Designing a minibinder against streptococcal dipicolinate synthase

The target was dipicolinate synthase from Streptococcus, and the sequence used may represent one domain of the protein.

Target sequence: MYQVVKMQAEFEPWWFFEDWQKNITESADFIQFDEALVCFKEEWQRLYQKLPCYQSRQTLLAAFWSSKEQYWCEECADYLQNYHSLLLLEDWEIVSQKHYIACFEQQKGLVSFSG

The starting binder was a helical miniprotein of 64 residues: NLFEEALEFFISVIKNLKKKGMKPTWRVIFYRVKKYAGGNRDMEAIFLELLRIFFRLKREAEKQ

The site on the target included a loop in which the aromatic residues F11, W15, F16 and F17 lay among the acidic E10, E12, E18 and D19. It extended to E75 and C76 in a helix and to C73, D78 and L80 in strands. The binder faced this surface mainly with its second and third helices. All structures and binding outcomes described here were computed, and none was measured.

1. With V28K/F30V, the predicted complex seemed more loosely bound than the starting one. In the binder's second helix, V28 had rested against target E75 and F30 against target F11 and F17. The candidate could not be placed reliably, so its contacts were unknown. Removing a ring from an aromatic patch was a plausible cost, but could not be separated from the effect of the lysine.

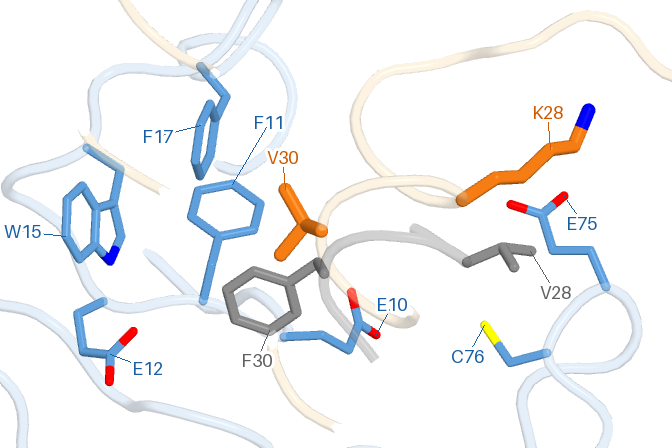
V28K/F30V, with old side chains in gray, new ones in orange and target residues, including F11, F17 and E75, in blue. Throughout, dashed lines are the polar contacts of just the one model drawn; the text counts only contacts that most of the models share.

2. For R52M, the computed verdict was neutral, and the starting design was retained. Binder R52, in the third helix, had lain against target W15 and F17, whereas methionine found no lasting contact. The binder shifted, bringing its F30 against target W15 while its W26 left target F11 and its R59 stopped packing against target E18. Gains and losses may have offset each other.

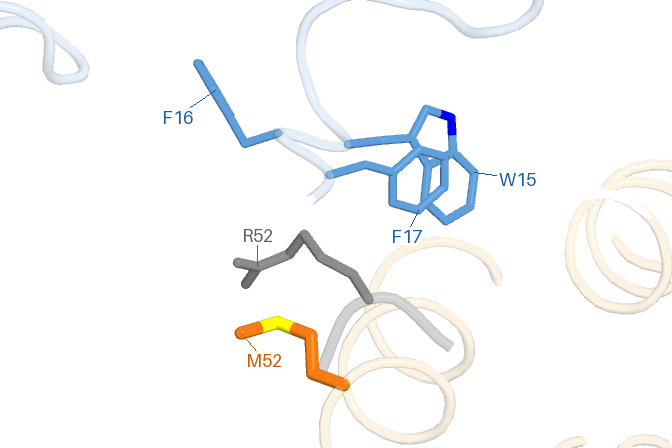
R52M beside target W15, F16 and F17.

3. The F30K/R59M candidate was predicted to bind less avidly than the starting design. It gave up the ring that met target F11 and F17 and the third-helix arginine that touched target E18, and no dependable binding arrangement emerged. Both candidates lacking binder F30 had now fared poorly, suggesting that the ring mattered, although each carried a second substitution.

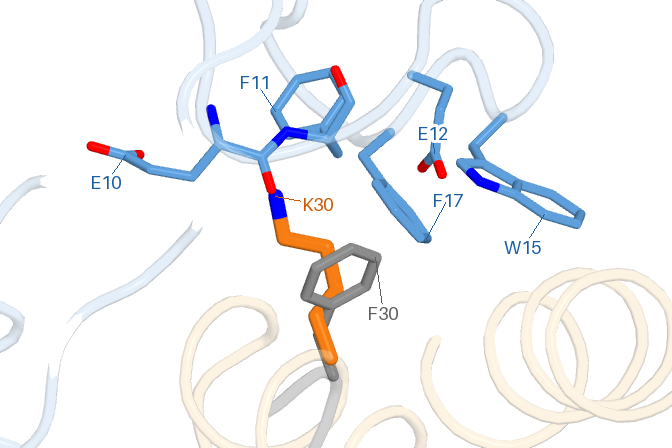
F30K, with the candidate laid onto the earlier design's pose, near target F11, W15 and F17.

4. Y31H/R52N bound more strongly in the model and became the best design so far. In the second helix, the smaller histidine preserved the tyrosine's contacts with target C76, D78 and L80, including the hydrogen bond to D78. Asparagine lost the arginine's hold on target W15 and F17 and had no stable partner. Binder V28 gained target C76 and binder F30 gained target W15, while some packing on target F11 and E18 disappeared. The second helix may have seated better, but neither substitution could be credited alone.

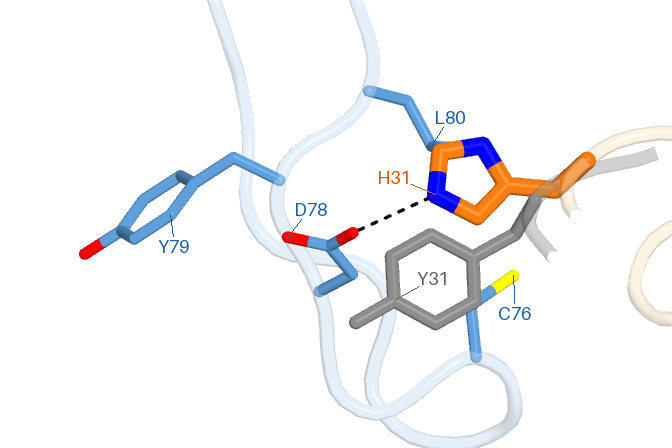
Y31H beside target C76, D78, Y79 and L80.

5. With R32N/K34Y, the modelled complex seemed far more loosely bound, and the pair was discarded. In the second helix, R32 had only grazed target C76, but K34 had formed a salt bridge with target E12, lain against W15 and hydrogen-bonded to Y83. Lysine suits such a place because it combines a hydrocarbon stem with a charged tip. Its loss was the likelier cause, though the candidate yielded no trustworthy pose to inspect.

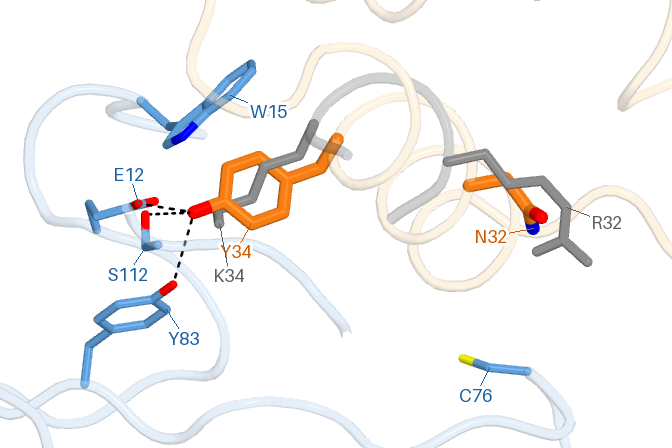
R32N/K34Y among target E12, W15, C76, Y83 and S112.

6. The verdict on R41E/E44W was a predicted loss. In the third helix, R41 had paired with target E105 while lying near the like-charged target R57, and E44 had paired with that arginine. Both replacements settled against target F113, and the tryptophan also touched target W15. The binder shifted, making some new contacts but losing hydrogen bonds to target E75 and Y83. The added packing apparently did not repay the lost polar interactions.

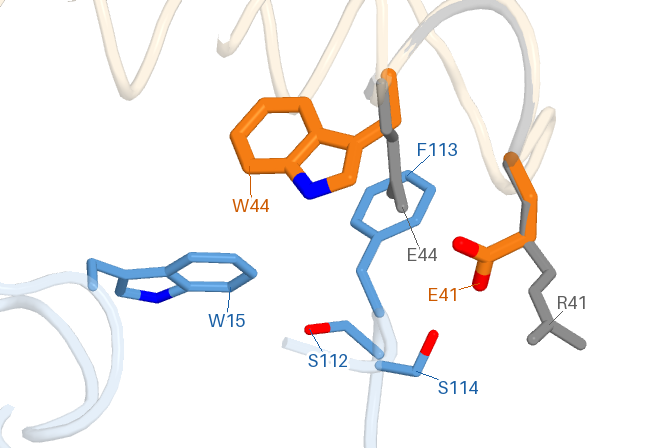
R41E/E44W, with the old binder laid onto the new pose, near target W15, S112, F113 and S114.

7. The K19S/R41E/E44Q candidate was expected to bind about as well as the best design so far and was not adopted. Position 19, in the first helix, had no regular target contact with either side chain. Binder E41 formed a salt bridge with target R57 but lay near target E105, exchanging one attraction and one repulsion for another of each. Binder Q44 stayed against target W15 and replaced a salt bridge with hydrogen bonds to target W14 and R57. This region seemed to accept more than one polar arrangement.

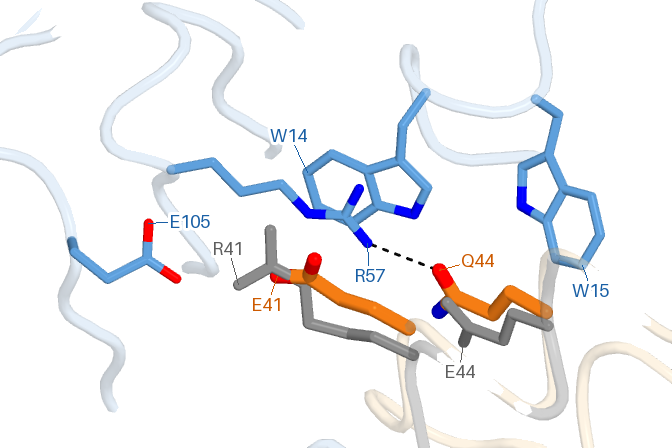
R41E and E44Q beside target W14, W15, R57 and E105.

8. R59K bound, by computation, about as strongly as the best design so far. Lysine made the same salt bridge from the third helix to target E18, so either positive side chain appeared adequate. Arginine was retained.

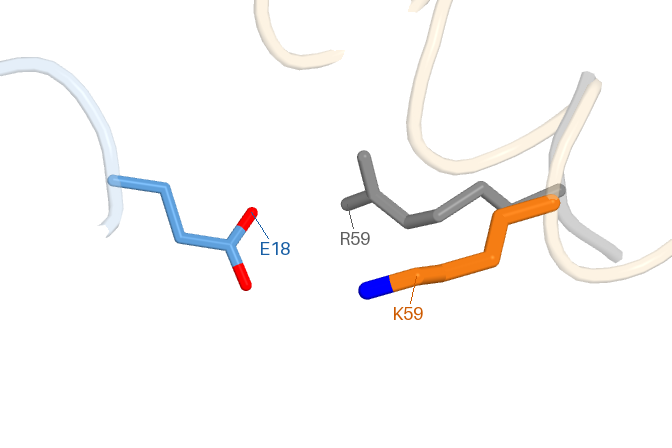
R59K beside target E18.

9. With W26R, the predicted complex seemed more tightly bound, and the substitution was carried forward. Tryptophan, at the start of the second helix, had packed against target F17, which arginine only brushed. Binder R32 gained a hydrogen bond to the backbone of target C76, while binder R27 lost target C73 and binder R59 lost its salt bridge. These contacts did not explain the gain, although added positive charge may have suited the acidic surroundings.

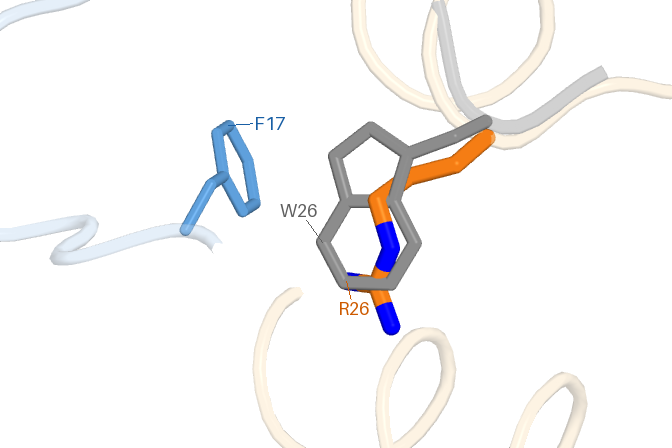
W26R beside target F17.

10. For L48V, the computed verdict was a large gain, and it joined the best design so far. Leucine in the third helix had touched target W15 and F17; the shorter, branched valine touched F16 as well. Binder R26 now formed a salt bridge with target D19 and binder R27 regained target C73, while contacts around target C76 were rearranged and some packing on target Y83 was lost. A smaller side chain may have let the aromatic loop fit more closely against the binder.

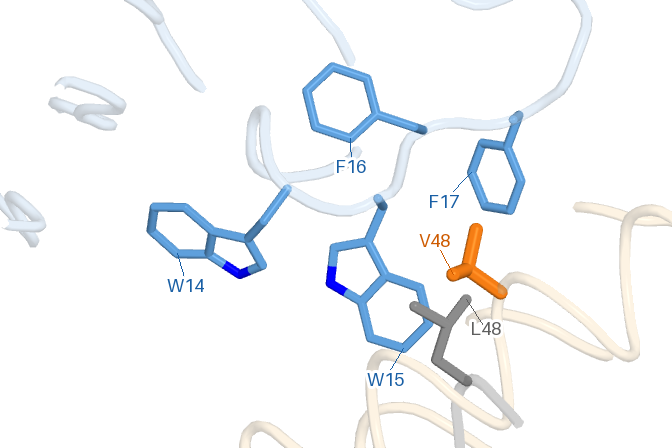
L48V beside target W14, W15, F16 and F17.

11. The R27N/N52K/R56Y candidate was predicted to bind less avidly than the best design so far. Binder R27 had bridged from the second helix to target E10 and E75, whereas asparagine made only glancing contacts. In the third helix, N52 had by now acquired hydrogen bonds to the backbone of target F16 and E18, and R56 had a salt bridge to target E18. Their replacements kept none of these, and binder V48 lost target F16 and F17. Any of the three substitutions could have contributed.

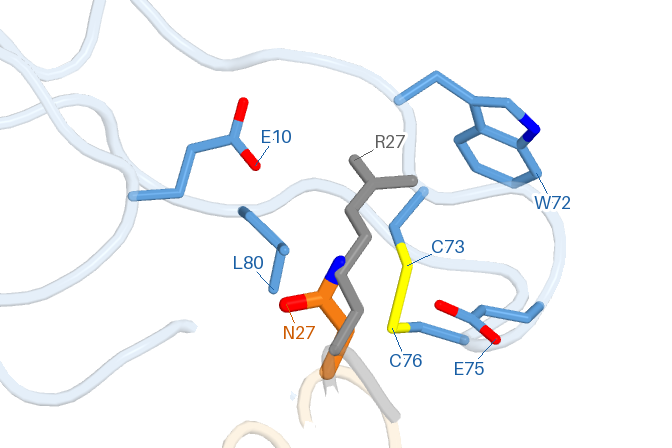
R27N among target E10, C73, E75, C76 and L80.

12. R26S/H31Y bound far less strongly in the model than the best design so far. Serine hydrogen-bonded to target E18 but lacked the arginine's contacts with target F17 and D19. Tyrosine lay against target E10, C76 and L80 without the hydrogen bond to D78, a bond it had been able to make in the starting design. Binder R27 also lost its bridge to target E75, and binder V48 lost target F16 and F17, suggesting a disturbance across the interface.

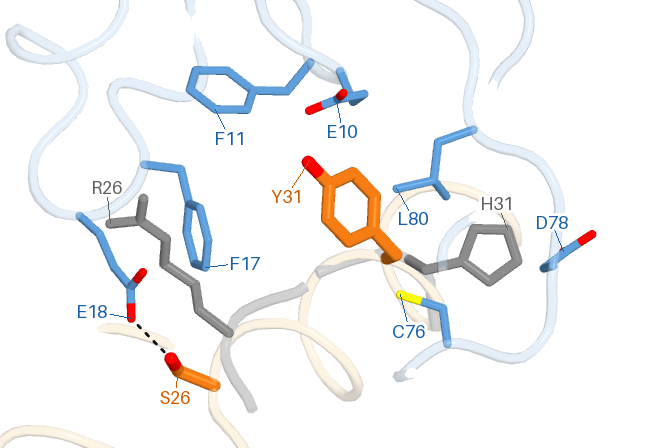
R26S/H31Y among target F17, E18, C76, D78 and L80.

13. With V28H, the predicted complex seemed far more loosely bound. Valine had fitted against target E75 and C76; histidine kept the C76 contact and made a hydrogen bond to the E75 backbone. Elsewhere, however, binder R26 lost target D19, and binder K34 lost target W15 and Y83. The larger ring probably unsettled the second helix at a cost exceeding the value of its new bond.

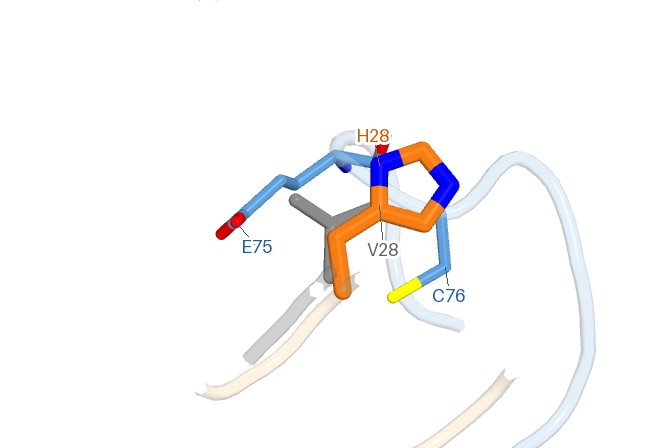
V28H beside target E75 and C76.

14. The predicted verdict on N40R was neutral, and the candidate was set aside. Neither side chain, in the loop before the third helix, engaged the target consistently. Binder M22 gained contact with target E75 and binder K35 lost a salt bridge to target D78, with little apparent net effect.

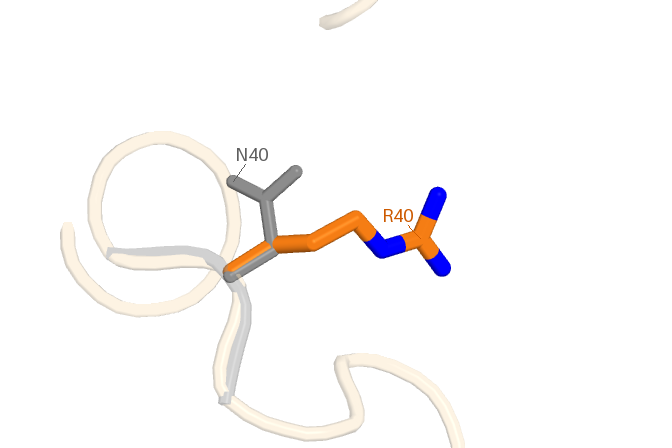
N40R, with no target residue close enough to be drawn.

15. The K34A/N52L candidate was expected to bind much less avidly than the best design so far. Alanine still touched target W15 but could not supply the lysine's bonds to target E12 and Y83. Leucine, lacking asparagine's amide, lost the hydrogen bonds to the backbone of target F16 and E18, and binder V48 parted from target F16 and F17. Two polar attachments to the same loop had gone together, so their shares of the loss remained unknown.

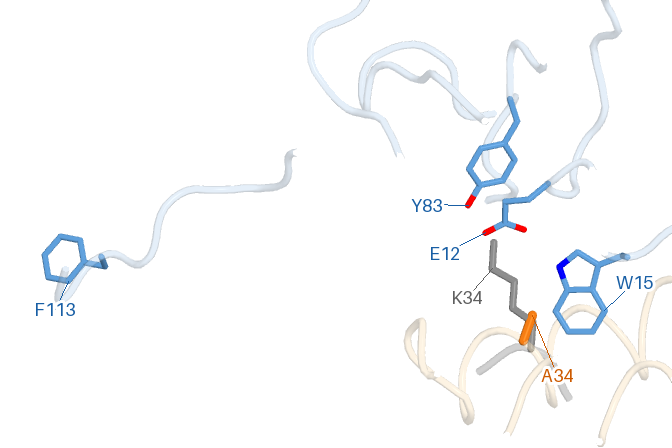
K34A among target E12, W15, Y83 and F113.

16. N40R/D42E/L51M bound more strongly by computation, and all three substitutions entered the best design so far. Binder positions 40 and 42 had no persistent target contact before or after, and methionine lay against target F17 from the third helix as leucine had. Binder M22 gained target E75, but salt bridges to target E75 and D78 were lost, as was the contact of binder V48 with target F17. The contacts offered no clear explanation. Since N40R alone had been neutral, the gain presumably involved at least one of the other two.

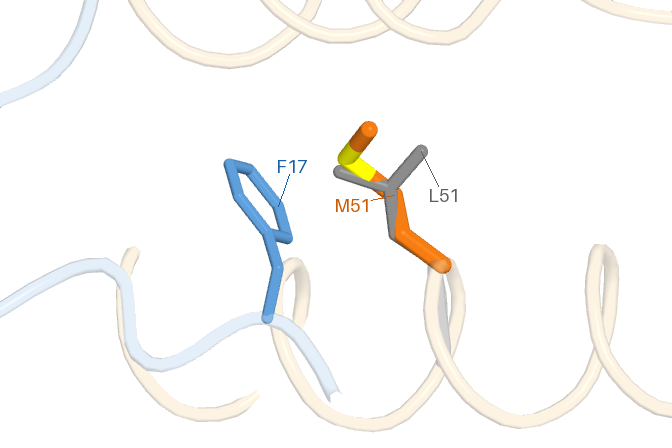
L51M beside target F17.

17. With the reversion R26W, the modelled complex seemed more loosely bound. Tryptophan touched target F11 as well as F17 but gave up the salt bridge to target D19, and no other contacts changed. Together with candidate 9, this suggested that a positive charge was worth more here than additional aromatic packing.

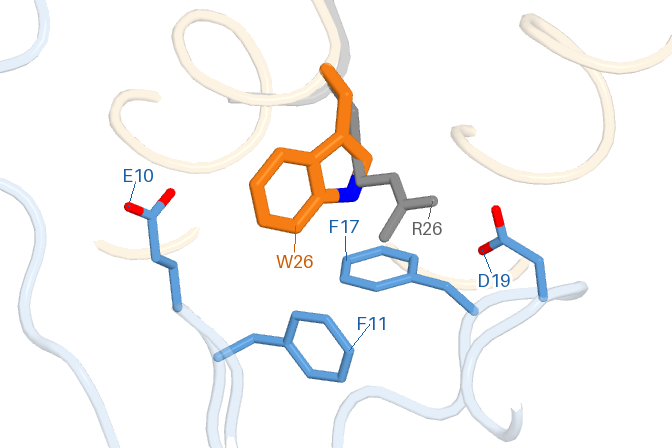
R26W among target E10, F11, F17 and D19.

18. For R41K, the computed verdict was neutral, and arginine stayed. Lysine reproduced both the salt bridge to target E105 and the close approach to the like-charged target R57, as might be expected of a substitution that conserved charge.

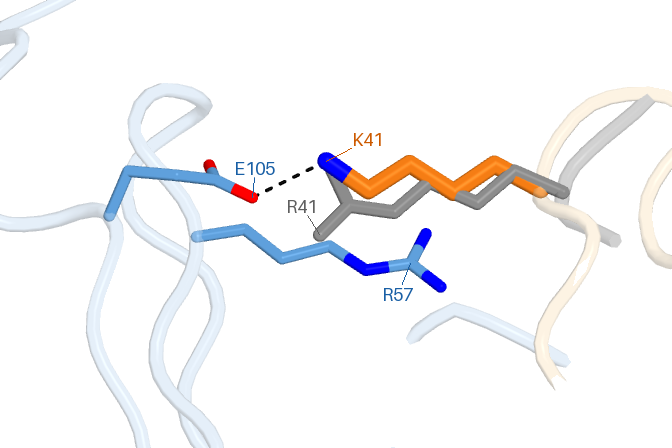
R41K beside target R57 and E105.

19. The R26A/R41E candidate was predicted to bind far less avidly than the best design so far. Alanine scarcely reached target F11 and F17 and could not pair with D19. Binder E41 left target R57 and E105 and only skimmed F113, unlike in candidate 7, where it had paired with R57. Binder T25, R27 and V33 also lost contacts, although binder R32, K35 and V48 gained others. Removing two positive charges near an acidic surface was a plausible cause, but neither substitution was tested alone.

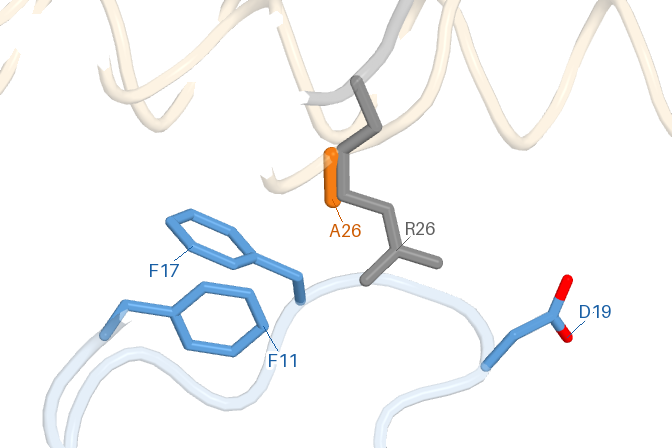
R26A beside target F11, F17 and D19.

The best design overall was candidate 16, which carried W26R/Y31H/N40R/D42E/L48V/L51M/R52N and was predicted to bind far more strongly than the starting design, with a confidently modelled interface.

Final sequence: NLFEEALEFFISVIKNLKKKGMKPTRRVIFHRVKKYAGGRREMEAIFVELMNIFFRLKREAEKQ

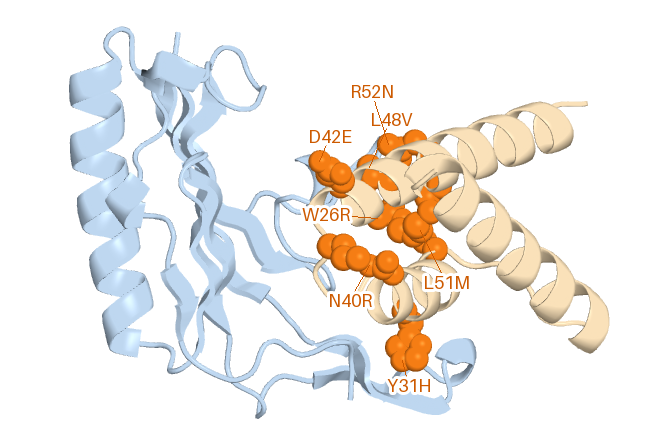
The whole final complex, with the target in pale blue, the binder in pale orange and the side chains that differ from the start as orange spheres.

The predictions favored a binder that covered the target's aromatic loop with closely fitting nonpolar side chains. Binder F30 met target F11, W15 and F17, supported by binder V33, F47, V48 and M51. More bulk was not necessarily better: in single substitutions, valine was much preferred to leucine at binder position 48 and to histidine at position 28, opposite target E75 and C76.

Around this core, the predictions favored positive side chains facing the target's acids: binder R26 against target D19, binder R27 against target E10, binder K34 against target E12, and binder R56 and R59 against target E18. Of these, only R26 had its benefit isolated. Compact hydrogen-bonding residues completed the interface, with binder H31 at target D78 and binder N52 at the backbone of target F16 and E18, though their support came from combined substitutions. Binder positions 41 and 59 accepted lysine as readily as arginine.

The changes to avoid, on these predictions, were a large polar side chain at binder position 28, loss of the arginine at 26, and combinations that removed binder R27, F30 or K34 or traded the polar pairing at 41 and 44 for aromatic bulk. A new local contact was a poor bargain when it came at the expense of established ones elsewhere.